Fitting a Nanobody to an Archaeal Carbonic Anhydrase

A protein surface that mixes nonpolar side chains with charges of both signs poses two problems at once: a binder must cover the greasy parts closely, and it must offer a partner to any charge it buries. The site considered here, on an archaeal carbonic anhydrase, is such a surface, spread over helices, strands and loops.

The target sequence is: MSEEKKRLADGNRRFISKHGAELDKHIAGQNPFAAVLTCSDSRVPPELIFDVGIGEIFVVRDAGNIAIDPSEIGSLEYAVEHLRVPLIVVMGHTCCGALNAAENGPGDSSCVGEIVNEIRCCFGESDHLRANVRMQIAHLMERSQAISKAVKDGTLKIMGAVYHLEDGTVEFLN

The starting nanobody is: QVQLQESGGGLVQPGGSLRLSCAASGTGASLYYIGWYRQAPGKERELVASILTEDYIEYAESVEGRFTISRDNVKNTLYLQMNSLKPEDTAMYYCRDFLHNSWGQGTQVTVSS

Predicted starting complex, target first:
Amino acid sequence: MSEEKKRLADGNRRFISKHGAELDKHIAGQNPFAAVLTCSDSRVPPELIFDVGIGEIFVVRDAGNIAIDPSEIGSLEYAVEHLRVPLIVVMGHTCCGALNAAENGPGDSSCVGEIVNEIRCCFGESDHLRANVRMQIAHLMERSQAISKAVKDGTLKIMGAVYHLEDGTVEFLN
Amino acid sequence: QVQLQESGGGLVQPGGSLRLSCAASGTGASLYYIGWYRQAPGKERELVASILTEDYIEYAESVEGRFTISRDNVKNTLYLQMNSLKPEDTAMYYCRDFLHNSWGQGTQVTVSS
Repeated sequence: MSEEKKRLADGNRRFISKHGAELDKHIAGQNPFAAVLTCSDSRVPPELIFDVGIGEIFVVRDAGNIAIDPSEIGSLEYAVEHLRVPLIVVMGHTCCGALNAAENGPGDSSCVGEIVNEIRCCFGESDHLRANVRMQIAHLMERSQAISKAVKDGTLKIMGAVYHLEDGTVEFLN
Repeated sequence: QVQLQESGGGLVQPGGSLRLSCAASGTGASLYYIGWYRQAPGKERELVASILTEDYIEYAESVEGRFTISRDNVKNTLYLQMNSLKPEDTAMYYCRDFLHNSWGQGTQVTVSS
């Protein structure tokens, strides 16, 4: 067994020991109070940052917390239409590798390059981190009628946020 | 292509009010993320106000409490209500659609006695 696989398997045994007795509560379904779109950065685990348990938040993650592909947007649509979450949080973070790559130059034709180029669309602003968060919120509303209708109807709020790696705080932008 | 046209600028005395309009037209003319910038002579263009949702509105510190941004999605029109105007508010005012990086040609606001 590879060292990485063993590390995951050992971790899963500890998880079962801590949470196993509560798992059957979630078999029938989920009822999260919010959906969170944030970066895939291993230092930005939303369940830990918000100190929530299993089933409390619906999570979508990608490099740069971007909302350009149907899979990312559709996952958030699912949370809004089927799970009826009243809140989406789009959360960026300080020291973001995808933002740093975008600041160092245009992306190539690879899939990573597409992420870089999406983030670079915000670079008319001096605060790239917060500008990217705002832009991805705008993409959700532009590209999902379900999300934009829910916002207009007042059944859904979308918040921007920044997680500060330096001190662990979450800054809400609205 | 989104096309933006500002109107409503003019001459006003200190303490007065003006309402700017920005009409959006063209293919994909939706006002999901849009705002107002201004540029005084010899200065850089600065963000005045932007609107993303009714609960996500930003104002420059220099205008907060005096200016109100709003939009009418039926008319595809962005507004800027400017109250308690000061001489330092004198500038060319532009609207910008952030999603399409589109700018209007601007409308002049002049605050003087």

Residues are numbered sequentially along each chain, not by an antibody scheme. All structures and binding outcomes here are predicted, and none is measured. Each trial mutates the working design, the best binder so far, and is compared with it.

The first trial tests L99->I in CDR3, and predicted binding is far weaker than that of the working design. The leucine lies against target M135, A138, H139 and E142, whereas the variant finds no reliable pose. Isoleucine branches closer to the backbone, which may spoil the fit in this setting.

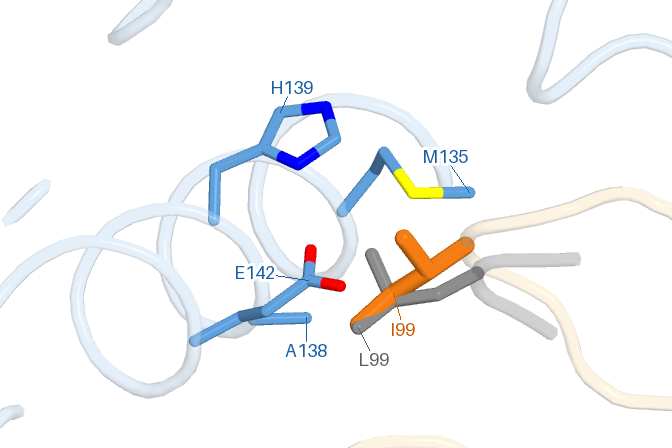
L99->I beside target M135, A138, H139 and E142, with the old side chain gray, the new one orange and target residues blue. Dashes in these pictures mark polar contacts in a single prediction; the discussion ignores those that don't recur across predictions.

For the binder carrying L99->K, association is predicted to be strongly disfavored. No dependable docking replaces the leucine's contacts. Although target E142 could pair with lysine, a flexible, charged chain is probably a poor cover for target M135 and A138.

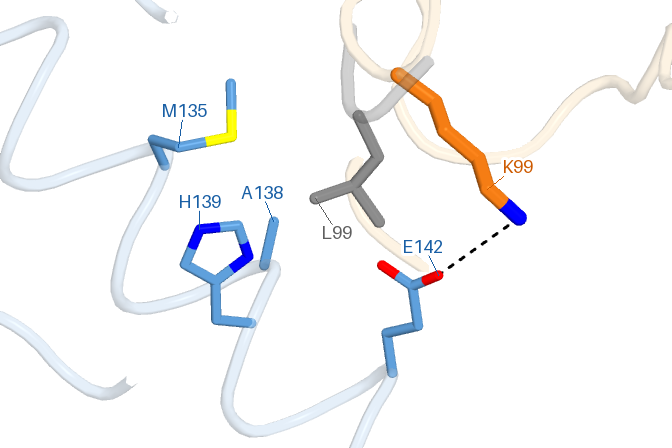
L99->K beside target M135, A138, H139 and E142.

The E54->K variant, altered in CDR2, is expected to lose much affinity. The glutamate has no steady target contact, so no broken interaction explains why the pose becomes uncertain. Repulsion from nearby target K152 is one possibility.

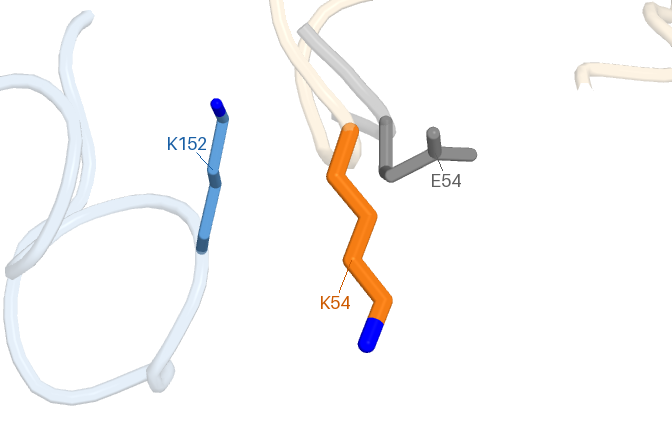
E54->K with target K152.

With E58->D, also in CDR2, modelled binding is much weaker. The glutamate rests against target R134 and forms a salt bridge with it, but the variant cannot be placed with confidence. Aspartate keeps the charge and is one methylene shorter, suggesting that reach matters.

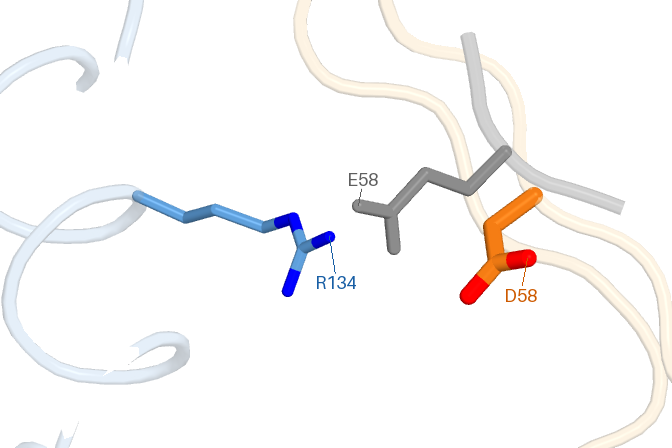
E58->D with target R134.

For Y56->E in CDR2, computed association is heavily disfavored. The tyrosine ring meets target R134, I137, L173 and N174, and without it no clear pose emerges. A carboxylate is costly to bury beside isoleucine and leucine, and presumably cannot replace the ring's broad surface.

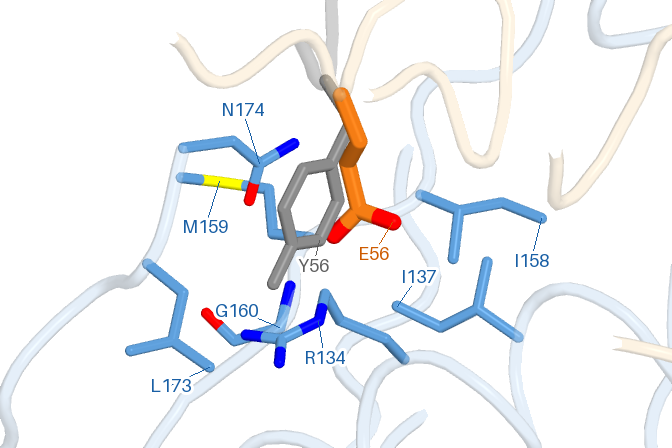
Y56->E, laid onto the earlier pose, among target R134, I137, L173 and N174.

The D55->K variant is predicted to lose affinity sharply. This CDR2 aspartate forms a salt bridge with target K157, and the variant has no settled binding mode. Reversing the charge likely turns an attraction into a repulsion.

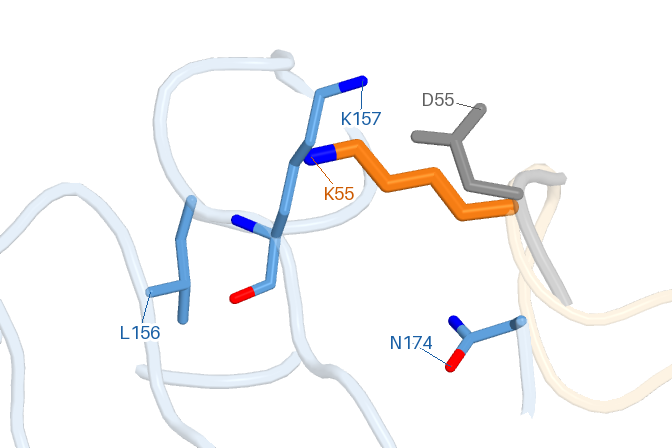
D55->K, laid onto the earlier pose, near target L156, K157 and N174.

Next comes Y33->D in CDR1, whose predicted binding is far weaker. The tyrosine hydrogen bonds to target R134 and lies against both it and A138, while the variant docks unreliably. Aspartate might attract the arginine, but seems too small and polar to cover this helix face.

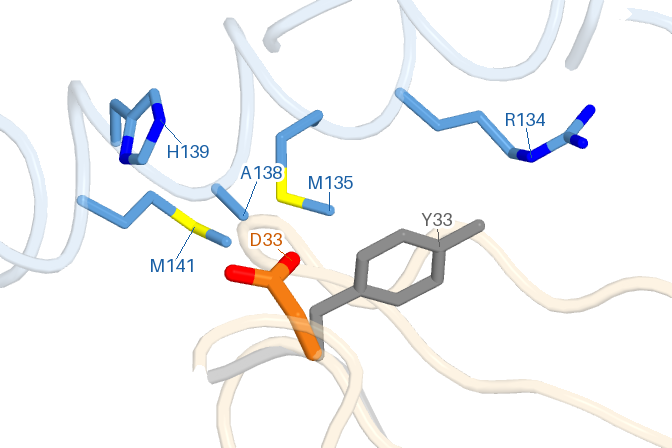
Y33->D, laid onto the earlier pose, facing target R134, M135 and A138.

For the binder carrying T53->V in CDR2, modelled association is strongly disfavored, with no trustworthy pose. The threonine touches target M141 and V151, which ought to suit valine, so the contacts do not explain the result. The lost hydroxyl may help to shape the loop.

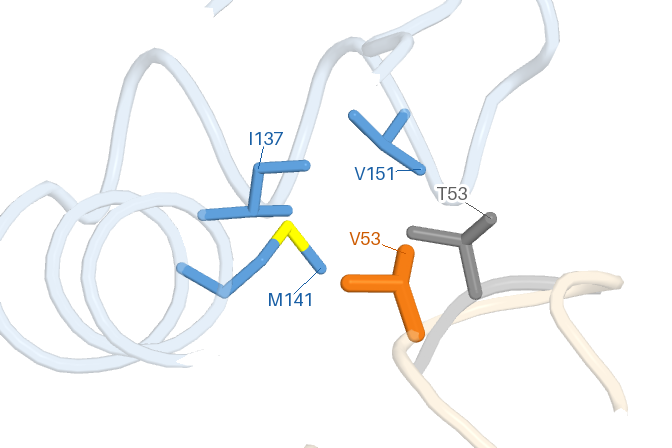
T53->V near target I137, M141 and V151.

The F98->Y variant, altered in CDR3, is expected to gain affinity. Both rings only graze target E125 and M135, and binder L99 loses its contact with M135. The added hydroxyl may suit a partly polar edge, but no new interaction accounts for the gain. Y98 enters the working design.

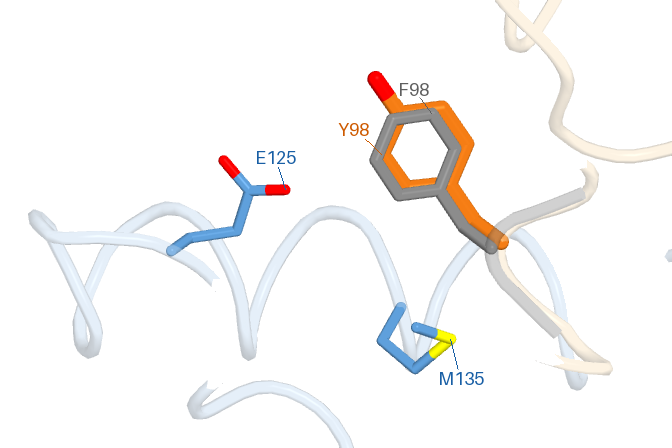
F98->Y beside target E125 and M135.

With D55->E, computed binding is far weaker than that of the updated working design. There, binder D55 makes a backbone hydrogen bond with target N174, whereas the glutamate variant has no assured pose. Since the charge is unchanged, the extra length is the likely difficulty.

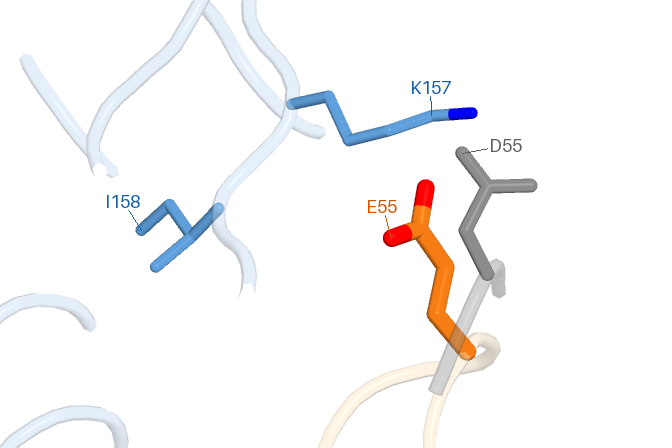
D55->E near target K157 and I158.

For D55->S, predicted association is disfavored, though less severely. The bond with target N174 disappears, and serine makes no lasting contact in its place. A small side chain apparently fits, but offers no charge to nearby target K157.

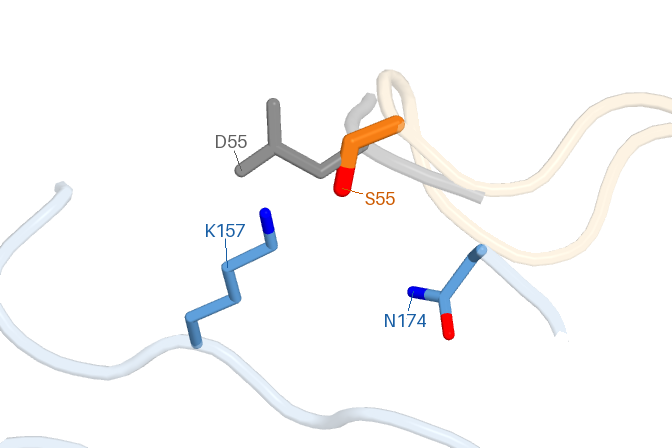
D55->S near target K157 and N174.

The E58->Y variant is predicted to lose a great deal of affinity. The salt bridge to target R134 is removed, and the pose becomes uncertain. Taken with the aspartate result, this suggests that the position needs both a negative charge and the length to deliver it.

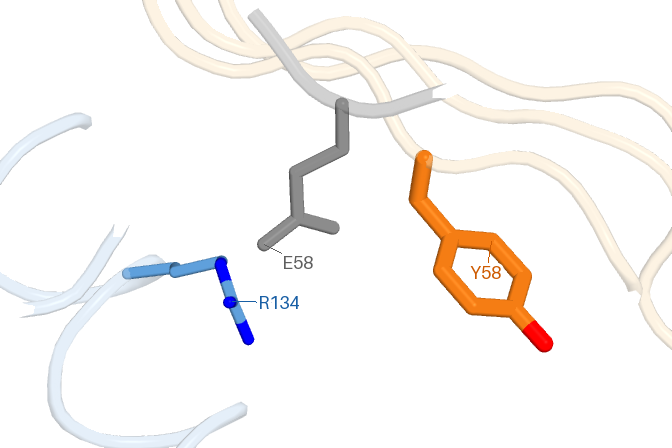
E58->Y with target R134.

With D55->Q, modelled binding is much weaker, and no reliable arrangement preserves the bond with target N174. Glutamine is both longer than aspartate and neutral. The substitutions tried here together imply that shortness matters greatly and that negative charge helps.

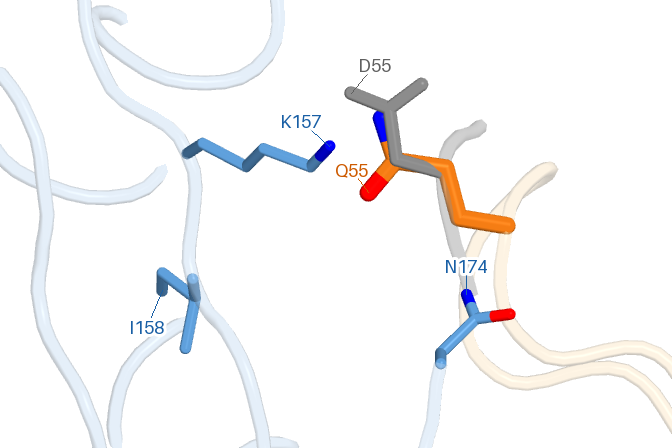
D55->Q near target K157, I158 and N174.

For L99->I, now made alongside Y98, association is predicted to be favored over the working design. Isoleucine keeps the contacts with target A138 and E142 but leaves H139, and the pose shifts. In the binder's framework, Y37 settles against target E125, E44 meets target S126, and R45 forms a main-chain hydrogen bond with S126. Meanwhile binder Y32 leaves target M141 and E142, and binder Y33 loses its hydrogen bond to R134.

The same mutation fared badly beside F98, so its effect depends on its neighbor. Y98 plausibly permits a pose in which the framework grips the target loop more closely. I99 is carried forward.

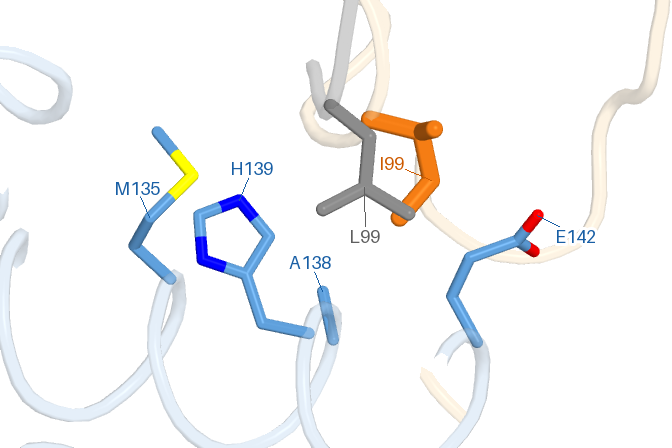
L99->I beside target M135, A138, H139 and E142.

The H100->R variant, also in CDR3, is expected to gain affinity. Neither histidine nor arginine touches the target steadily, so any influence, through loop shape or overall charge, remains conjecture. R100 joins the working design.

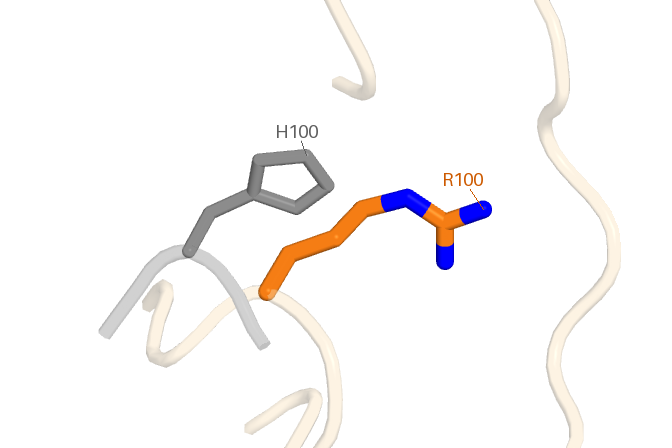
H100->R, with no target residue close enough to be drawn.

With Y56->F, predicted binding is far weaker. The tyrosine now lies against target I137, M159 and N174 and hydrogen bonds to the backbone of G160. Phenylalanine cannot make that bond and instead meets R134, I137, L173 and N174. As the pose shifts, binder L52 gains contact with target R134 and I137, and binder Y32 trades target K152 for E142, but binder Y33 and Y37 lose their packing against I137 and E125, respectively. The hydroxyl appears to fix the ring's position.

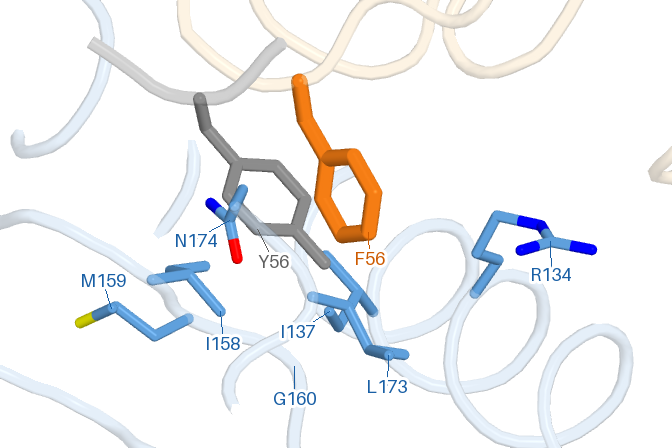
Y56->F among target R134, I137, M159, G160, L173 and N174.

The best design overall carries F98->Y/L99->I/H100->R. It has a confidently modelled interface and is predicted to bind far better than the starting nanobody.

Its sequence is: QVQLQESGGGLVQPGGSLRLSCAASGTGASLYYIGWYRQAPGKERELVASILTEDYIEYAESVEGRFTISRDNVKNTLYLQMNSLKPEDTAMYYCRDYIRNSWGQGTQVTVSS

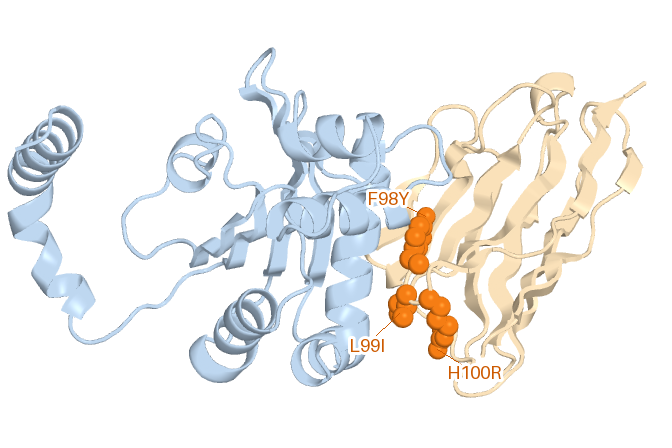
The final complex, with the target pale blue, the binder pale orange and the mutated side chains as orange spheres.

The predictions favor a binder that covers the target helix with aromatic and aliphatic groups: Y33 against target R134, I137 and A138, Y32 and L52 against M141, and Y98 against R134 and M135, paired with I99 over A138 and E142. Binder position 56 needs tyrosine, with its ring against target I137 and M159 and its hydroxyl toward G160. Around this core, the target's charges call for partners of the right length, with binder E58 for R134, D55 for K157, and R96, aided by Y37, for E125. The target stretch from C121 to S126 also offers backbone hydrogen bonds, taken up by binder R45, R96 and N101.

The predictions also favor T53 and R100 in the binder, for reasons the contacts leave open. They argue against the charges tried at binder positions 33, 56 and 99, against lysine at 54 or 55, and against resizing the acids at 55 and 58. Even a conservative mutation should not be assumed harmless here, and its effect can reverse when a neighbor changes.